The binder covers a surface where a helix of the target lies beside an exposed β-strand, with a short loop joining them. The target is an HMA domain-containing protein from Dipteronia sinensis, possibly a single domain of it, and the binder is a nanobody.

Target sequence: MEQQMVIKVPMSGEKNRTKVLTIVAKTHGVTSVAIKGPDGDRVVVTGNRVDSAELTRSLRKKIGDATIVSMQSLNEST

Starting nanobody: QVQLQESGGGLVQAGGSLRLSCAASGRTSSIFLMGWFRQAPGTEREFVAAIPVASEDTYYADSVKGRFTISIDKAKNTVYLQMNSLKPEDTAVYYCAALAELSPGVFRFYWGQGTQVTVSS

The two are predicted to dock like this:
């Protein structure tokens, strides 16, 4: 069972983009990441049993405002 | 498509050191970040260390800060994990990971097969 979440987070500049990608990459369960939205301020995280609250908290701590925009299960959930 | 090959695991006594290596092959120019995760029996896989290729800034889990050092040899597309002051709780299968950019803004993880590290005392 995979899930997908969209998190709005400030990613202006290459340094912040790298920090966001690194924080997501070190999060348990993540299988893929995409950068979407105007000015690249949406991170789309796909994974299995990803703790979205902890991920958001980590992003807020290291980067700044981070808000879960959406969450969904990707296929026939178990 | 990226392939990862770990080496350097083994058995070591508490307080000892090991150095893990992970060589990347395939579309290595697409690799944005390399790192290490570990999983002990009965637990979830947990982050250990990471290094984005371009900046080479290092990132560590709190449980290993000061004891483990990640580094990269870009010419060999190889990442290393120097593990010092090992404790029994560091016992786990260690997985090399790469986050690669498949197309602009789209990233996917690739994983090695894992190497066992056992710390006895």
């Amino acid at each position: 069972m995979e899930q997908q979440m969209v998190i709005k987070v400030p990613m202006s500049g290459e340094k912040n983009r790298t920090k966001v990608l690194t924080i997501v990459a070190k999060t348990h369960g993540v299988t893929s990441v995409a950068i979407k939205g105007p000015d690249g301020d949406r991170v789309v995280v796909t994974g299995n049993r990803v703790d979205s609250a902890e991920l958001t908290r980590s992003l807020r701590k290291k980067i700044g405002d981070a808000t879960i925009v959406s969450m969904q299960s990707l296929n026939e959930s178990t | 498509q990226v392939q990862l090959q770990e080496s350097g695991g083994g058995l070591v006594q508490a307080g000892g050191s090991l150095r893990l290596s992970c060589a990347a092959s395939g579309r290595t120019s697409s690799i944005f970040l390399m790192g290490w995760f570990r999983q002990a029996p009965g637990t979830e896989r947990e982050f250990v260390a990471a290094i984005p290729v371009a900046s080479e800034d290092t990132y560590y889990a709190d449980s290993v800060k000061g004891r483990f050092t990640i580094s990269i040899d870009k010419a060999k597309n190889t990442v290393y994990l120097q593990m010092n002051s090992l404790k029994p709780e560091d016992t786990a299968v260690y997985y090399c990971a790469a986050l690669a950019e498949l197309s602009p803004g789209v990233f996917r993880f690739y994983w090695g097969q894992g190497t066992q590290v056992t710390v006895s005392s």

Residues are numbered sequentially along each chain, with no antibody numbering scheme. All structures and binding effects described here are predicted by computation, and none was measured at the bench.

At the start, the nanobody's CDR1 and CDR2 loops face target helix residues T18, L21, T22 and A25, while its framework meets K26 and H28. CDR3 runs along the strand, making backbone hydrogen bonds to target T31, V33 and I35. Each round mutates the template, meaning the best design so far, and is judged against it. Mutations always refer to the nanobody.

The first round tries S55→I + L99→E. S55 in CDR2 grazes target T18, and L99 in CDR3 lightly touches L21 and A25. The predicted effect is strongly negative. The complex can no longer be modelled reliably, so new contacts are unknown. A charge near nonpolar L21 and A25 is a plausible cause, but the two mutations cannot be separated.

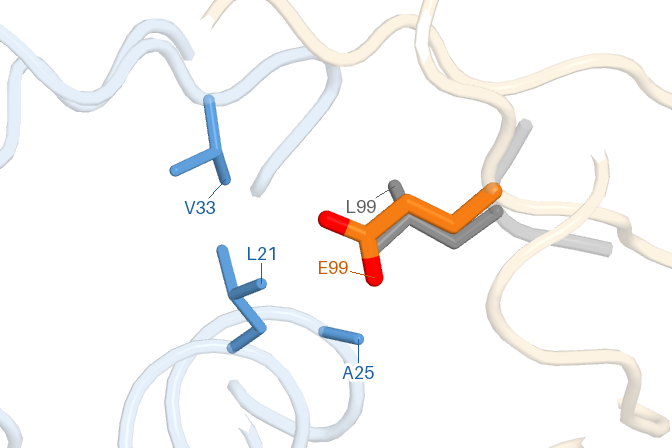
L99→E beside target L21, A25 and V33, with the old side chain gray, the new one orange and target residues blue. The close-ups each come from a single predicted structure, whose polar contacts are dashed; the text counts only contacts that most of the models share.

Round 2 makes F32→Q in CDR1, where the phenylalanine rests on target T18 and L21. This is predicted to diminish binding. Q32 finds no lasting contact, and the nanobody's L33 loses target A25, although L99 and F107 gain contact with L21 and I35, respectively. A flexible polar amide probably covers the helix less well than a flat hydrophobic ring.

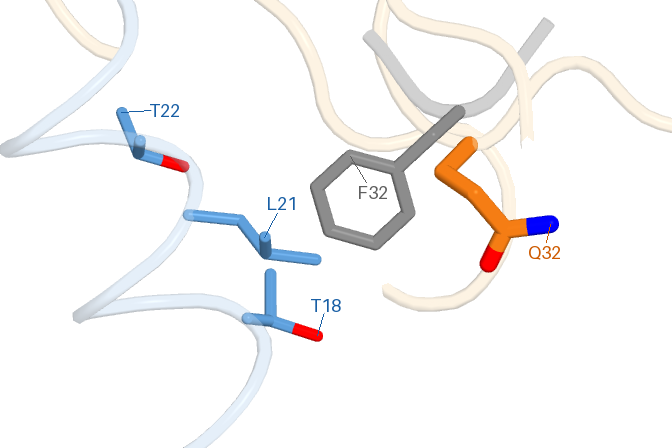
F32→Q with target T18, L21 and T22.

Round 3 combines L99→Y + G105→D in CDR3. L99 brushes target L21 and A25, and G105 shares a backbone hydrogen bond with I35. The pair is predicted to destabilize the complex severely, leaving no dependable binding geometry. Tyrosine may crowd the helix, or aspartate may sit poorly beside nonpolar I35.

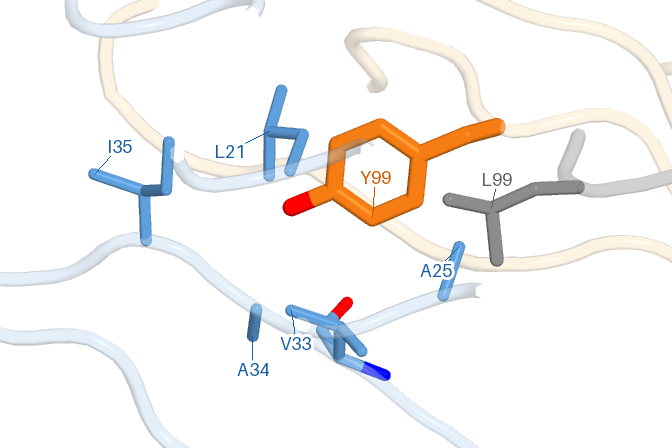
L99→Y with target L21, A25, V33, A34 and I35.

Next comes L33→D, at a CDR1 leucine that lies against target T22 and A25. The variant is expected to be a much weaker binder, and its position on the target becomes uncertain. Burying a carboxylate likely costs it favorable contact with water, and these small target residues offer no opposite charge in return.

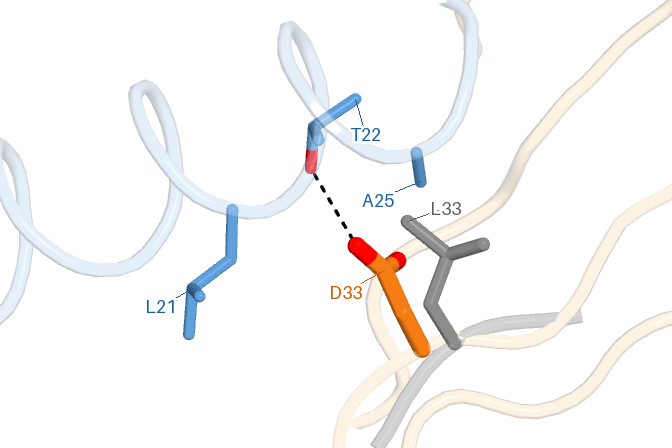
L33→D with target L21, T22 and A25.

Round 5 tests P52→S + F107→L. P52 in CDR2 contacts target T18, while F107 in CDR3 covers L21 and V33 and hydrogen-bonds to the V33 backbone. Binding is predicted to diminish sharply, and no reliable arrangement emerges. Losing a ring that spans helix and strand could explain this, though the serine may also contribute.

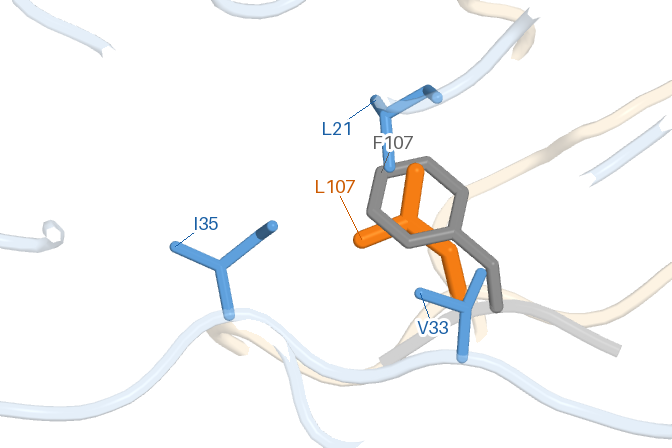
F107→L with target L21, V33 and I35.

In round 6, L33→W replaces the leucine on target T22 and A25 with a large aromatic. The predicted effect is negative. W33 keeps only A25. The nanobody's F107 trades side-chain contact with V33 for I35, and hydrogen bonds from its R45 to target H28 and its F109 to target T31 disappear. Such scattered losses suggest that the bulky ring shifts the whole nanobody.

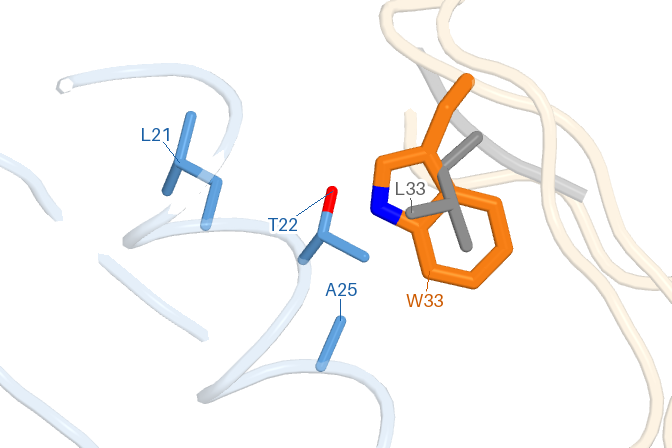
L33→W with target L21, T22 and A25.

Round 7 introduces G105→R at the glycine bonded to the backbone of target I35. Predicted binding is essentially unchanged, so the glycine stays. R105 preserves that bond, adds another to the I35 backbone and leans against the residue. The cost of immobilizing a long charged side chain may offset these extra contacts.

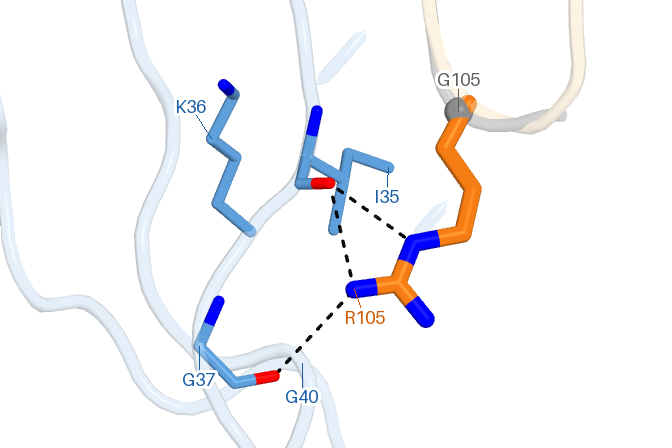
G105→R with target I35, K36, G37 and G40.

Round 8 turns to D57→E, at a CDR2 position with no persistent target contact. The predicted effect is neutral, and the mutation is not kept. E57 also fails to engage the target, so lengthening the acid appears to bring no partner within steady reach.

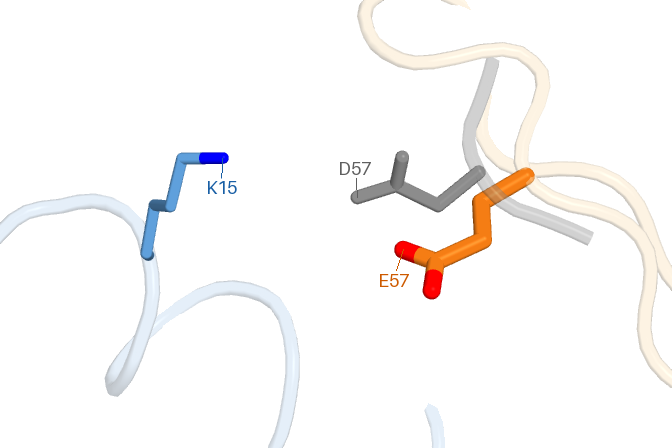
D57→E with target K15.

With L33→S, round 9 puts a small polar residue in place of the leucine on target T22 and A25. This is predicted to destabilize the complex greatly, and the model cannot place the nanobody with any certainty. Alongside aspartate and tryptophan, serine suggests that the site needs both nonpolar character and the right size.

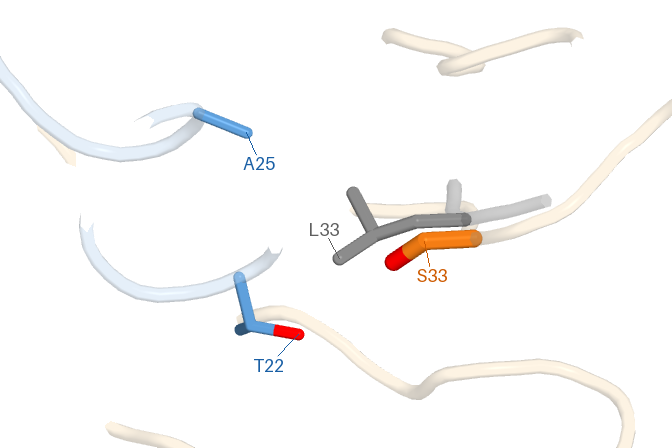
L33→S with target T22 and A25.

Round 10 pairs Y59→V + G105→A. Y59 in CDR2 rests on target T22, and G105 bonds to the I35 backbone. Together they are predicted to boost binding, and both enter the template. V59 reaches T22 and K26, A105 keeps the backbone bond while adding contact with I35, and the nanobody's L99 now meets V33. Alanine may steady the loop while adding a little nonpolar surface, but neither mutation can be credited alone.

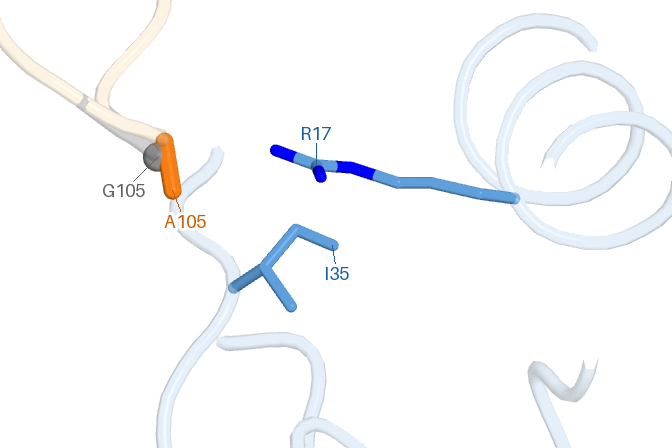
G105→A with target R17 and I35.

Round 11 makes F107→Y, adding a hydroxyl to the ring over target L21 and V33. No appreciable change in binding is predicted, and phenylalanine remains. Y107 holds the same contacts and the backbone bond to V33, which suggests that the ring does the work and the hydroxyl is merely tolerated.

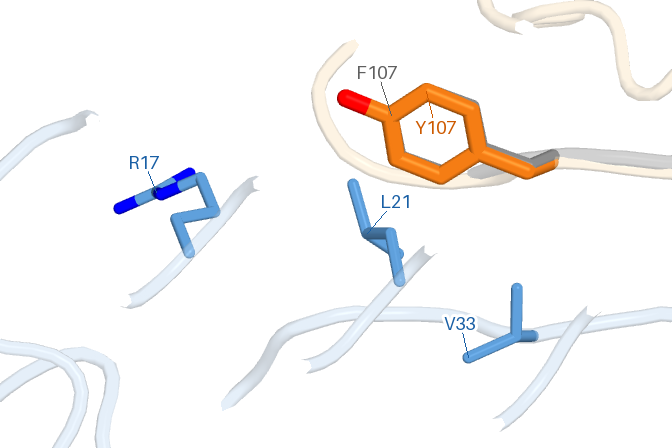
F107→Y with target R17, L21 and V33.

Round 12 applies L33→I + F107→H to the leucine on target T22 and A25 and the ring on L21 and V33. The result is expected to be a far weaker binder, with no trustworthy model of its contacts. Histidine is smaller and more polar than phenylalanine, and isoleucine branches closer to the backbone than leucine. Either could spoil a close hydrophobic fit.

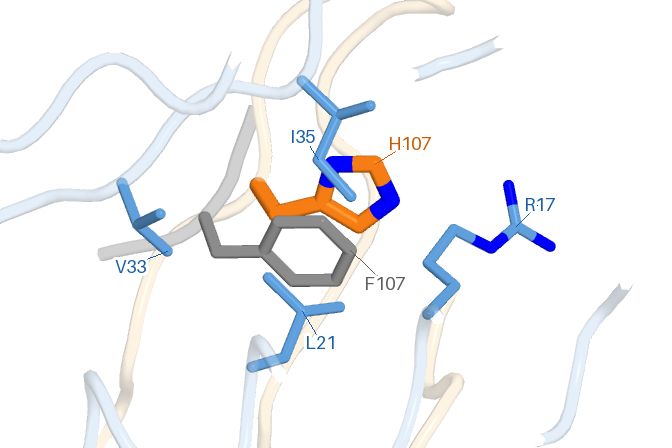
F107→H with target R17, L21, V33 and I35.

In round 13, S55→T alters the CDR2 serine that skims target T18. Predicted binding stays about level, and the template keeps serine. T55 touches T18 just as lightly, so the extra methyl group seems to bury little at this edge of the interface.

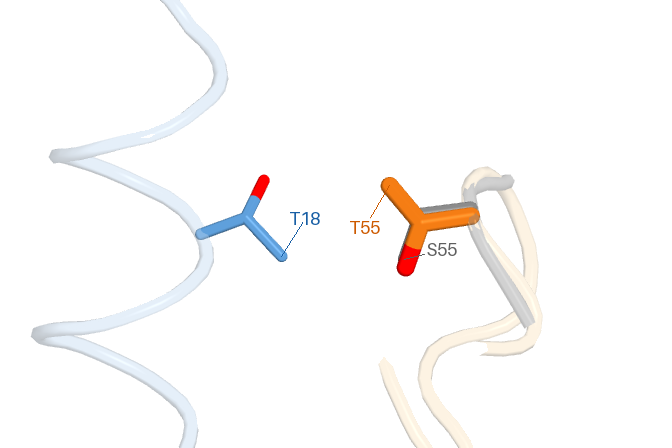
S55→T with target T18.

Round 14 joins L33→N + A105→M. L33 lies on target T22 and A25, while A105 touches I35 and bonds to its backbone. The predicted effect is heavily negative, and the binding geometry is unresolved. Asparagine is the likelier cause, since other polar residues fare badly at 33 and position 105 has accommodated a long arginine, but methionine is not tested alone.

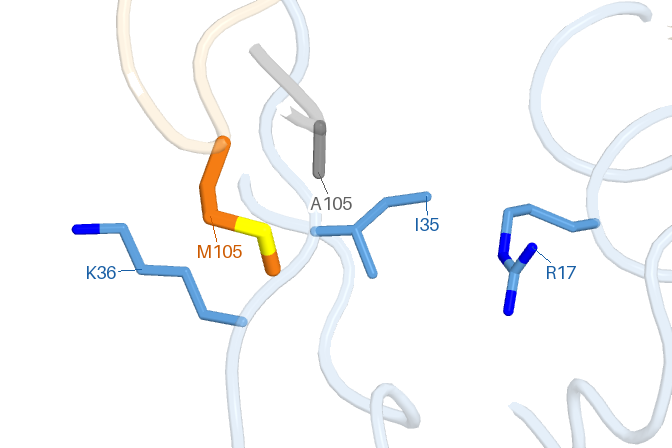
A105→M with target R17, I35 and K36.

Round 15 tries P52→L at the CDR2 proline against target T18. It is predicted to stabilize the complex and joins the template. L52 only brushes T18 and T22, and the nanobody's L33 loses its contact with T22, so the contacts do not explain the gain. Removing proline's backbone constraint might let the loop settle more comfortably.

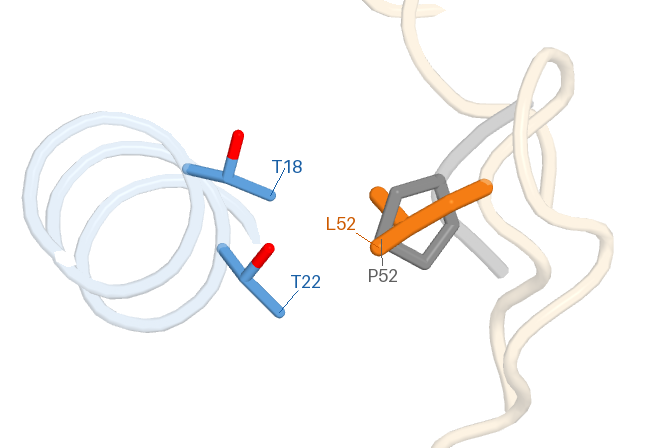
P52→L with target T18 and T22.

In round 16, F32→Y adds a hydroxyl to the ring on target T18 and L21. This is predicted to diminish binding substantially. Y32 stays on L21 and hydrogen-bonds to T18, and the nanobody's L52 gains contact with T18, but its L99 loses V33. The site seems to prefer a wholly nonpolar ring, and a new hydrogen bond need not repay the cost of taking a hydroxyl out of water.

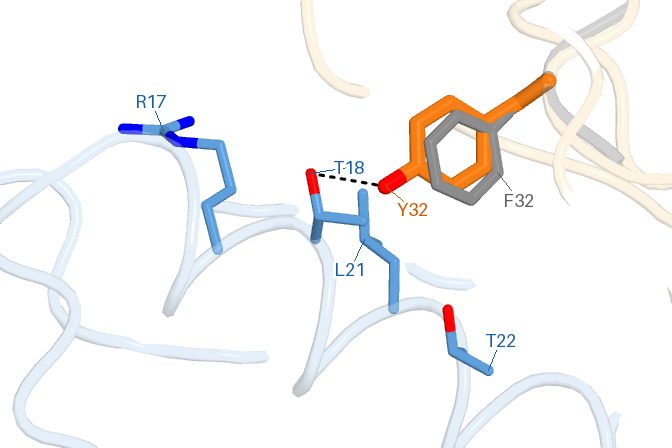
F32→Y with target R17, T18, L21 and T22.

Round 17 changes the same phenylalanine on target T18 and L21 with F32→N. A much weaker binder is expected. N32 makes no steady contact, and gains by the nanobody's V59 on T22 and V106 on A34 do not compensate. As with glutamine, the likely problem is lost hydrophobic cover on the helix.

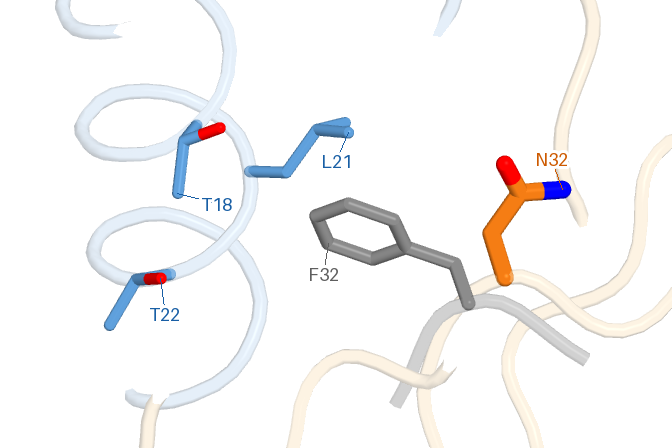
F32→N with target T18, L21 and T22.

Round 18 restores the original tyrosine with V59→Y, where valine by now only grazes target T22 and K26. The predicted effect is negligible, so valine stays. Y59 rests on T22 again. The position appears permissive, which hints that A105 mattered more in round 10, although the template has changed since then.

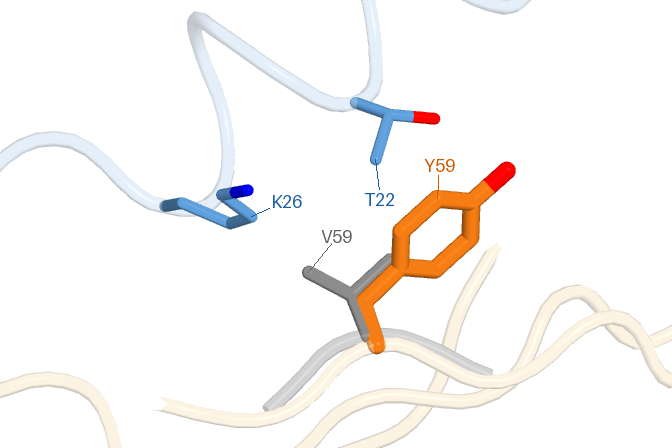
V59→Y with target T22 and K26.

Round 19 makes V106→Y in CDR3, where valine lightly contacts target V33 and A34. The predicted effect is positive, and the mutation is kept. Y106 lies against target S32. Because neighboring side chains in a strand point opposite ways, the ring probably covers extra surface on the other face from the one F107 meets.

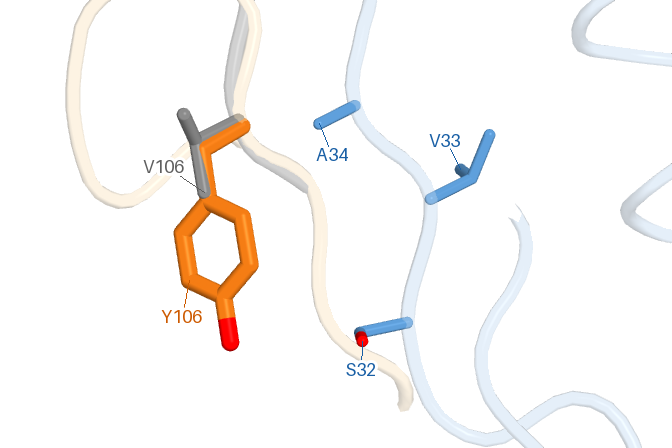
V106→Y with target S32, V33 and A34.

The best design overall carries P52→L + Y59→V + G105→A + V106→Y and is expected to be a much stronger binder than the starting nanobody. Its interface is modelled with confidence, with the nanobody's L52 settled on target T18 and its L33 again touching T22.

Final nanobody: QVQLQESGGGLVQAGGSLRLSCAASGRTSSIFLMGWFRQAPGTEREFVAAILVASEDTVYADSVKGRFTISIDKAKNTVYLQMNSLKPEDTAVYYCAALAELSPAYFRFYWGQGTQVTVSS

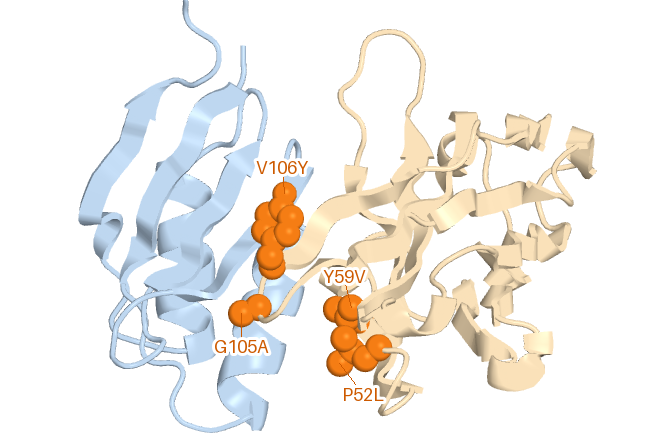
The whole final complex, with the target pale blue, the binder pale orange and side chains that differ from the start as orange spheres.

Against this target, the predictions favor closely fitted hydrophobic side chains on the helix. They call for the binder's F32 over target T18 and L21, L33 over T22 and A25, and phenylalanine or tyrosine at 107 spanning L21 and V33. Along the strand, binder positions 105, 107 and 109 maintain backbone hydrogen bonds to target I35, V33 and T31. The binder's F109 on A25, V30 and T31, and its framework contacts with K26 and H28, persist in the best design, though these positions were never varied.

Around that core, the predictions favor leucine at binder position 52, tyrosine at 106 and, less certainly, alanine at 105, while the modest changes at 55 and 57 and the swap at 59 make little difference. They argue against polar groups at 32, even a tyrosine hydroxyl, and against charged, small polar or oversized residues at 33. Replacing L99, or putting leucine or histidine at 107, also looks risky, although that evidence comes only from paired mutations.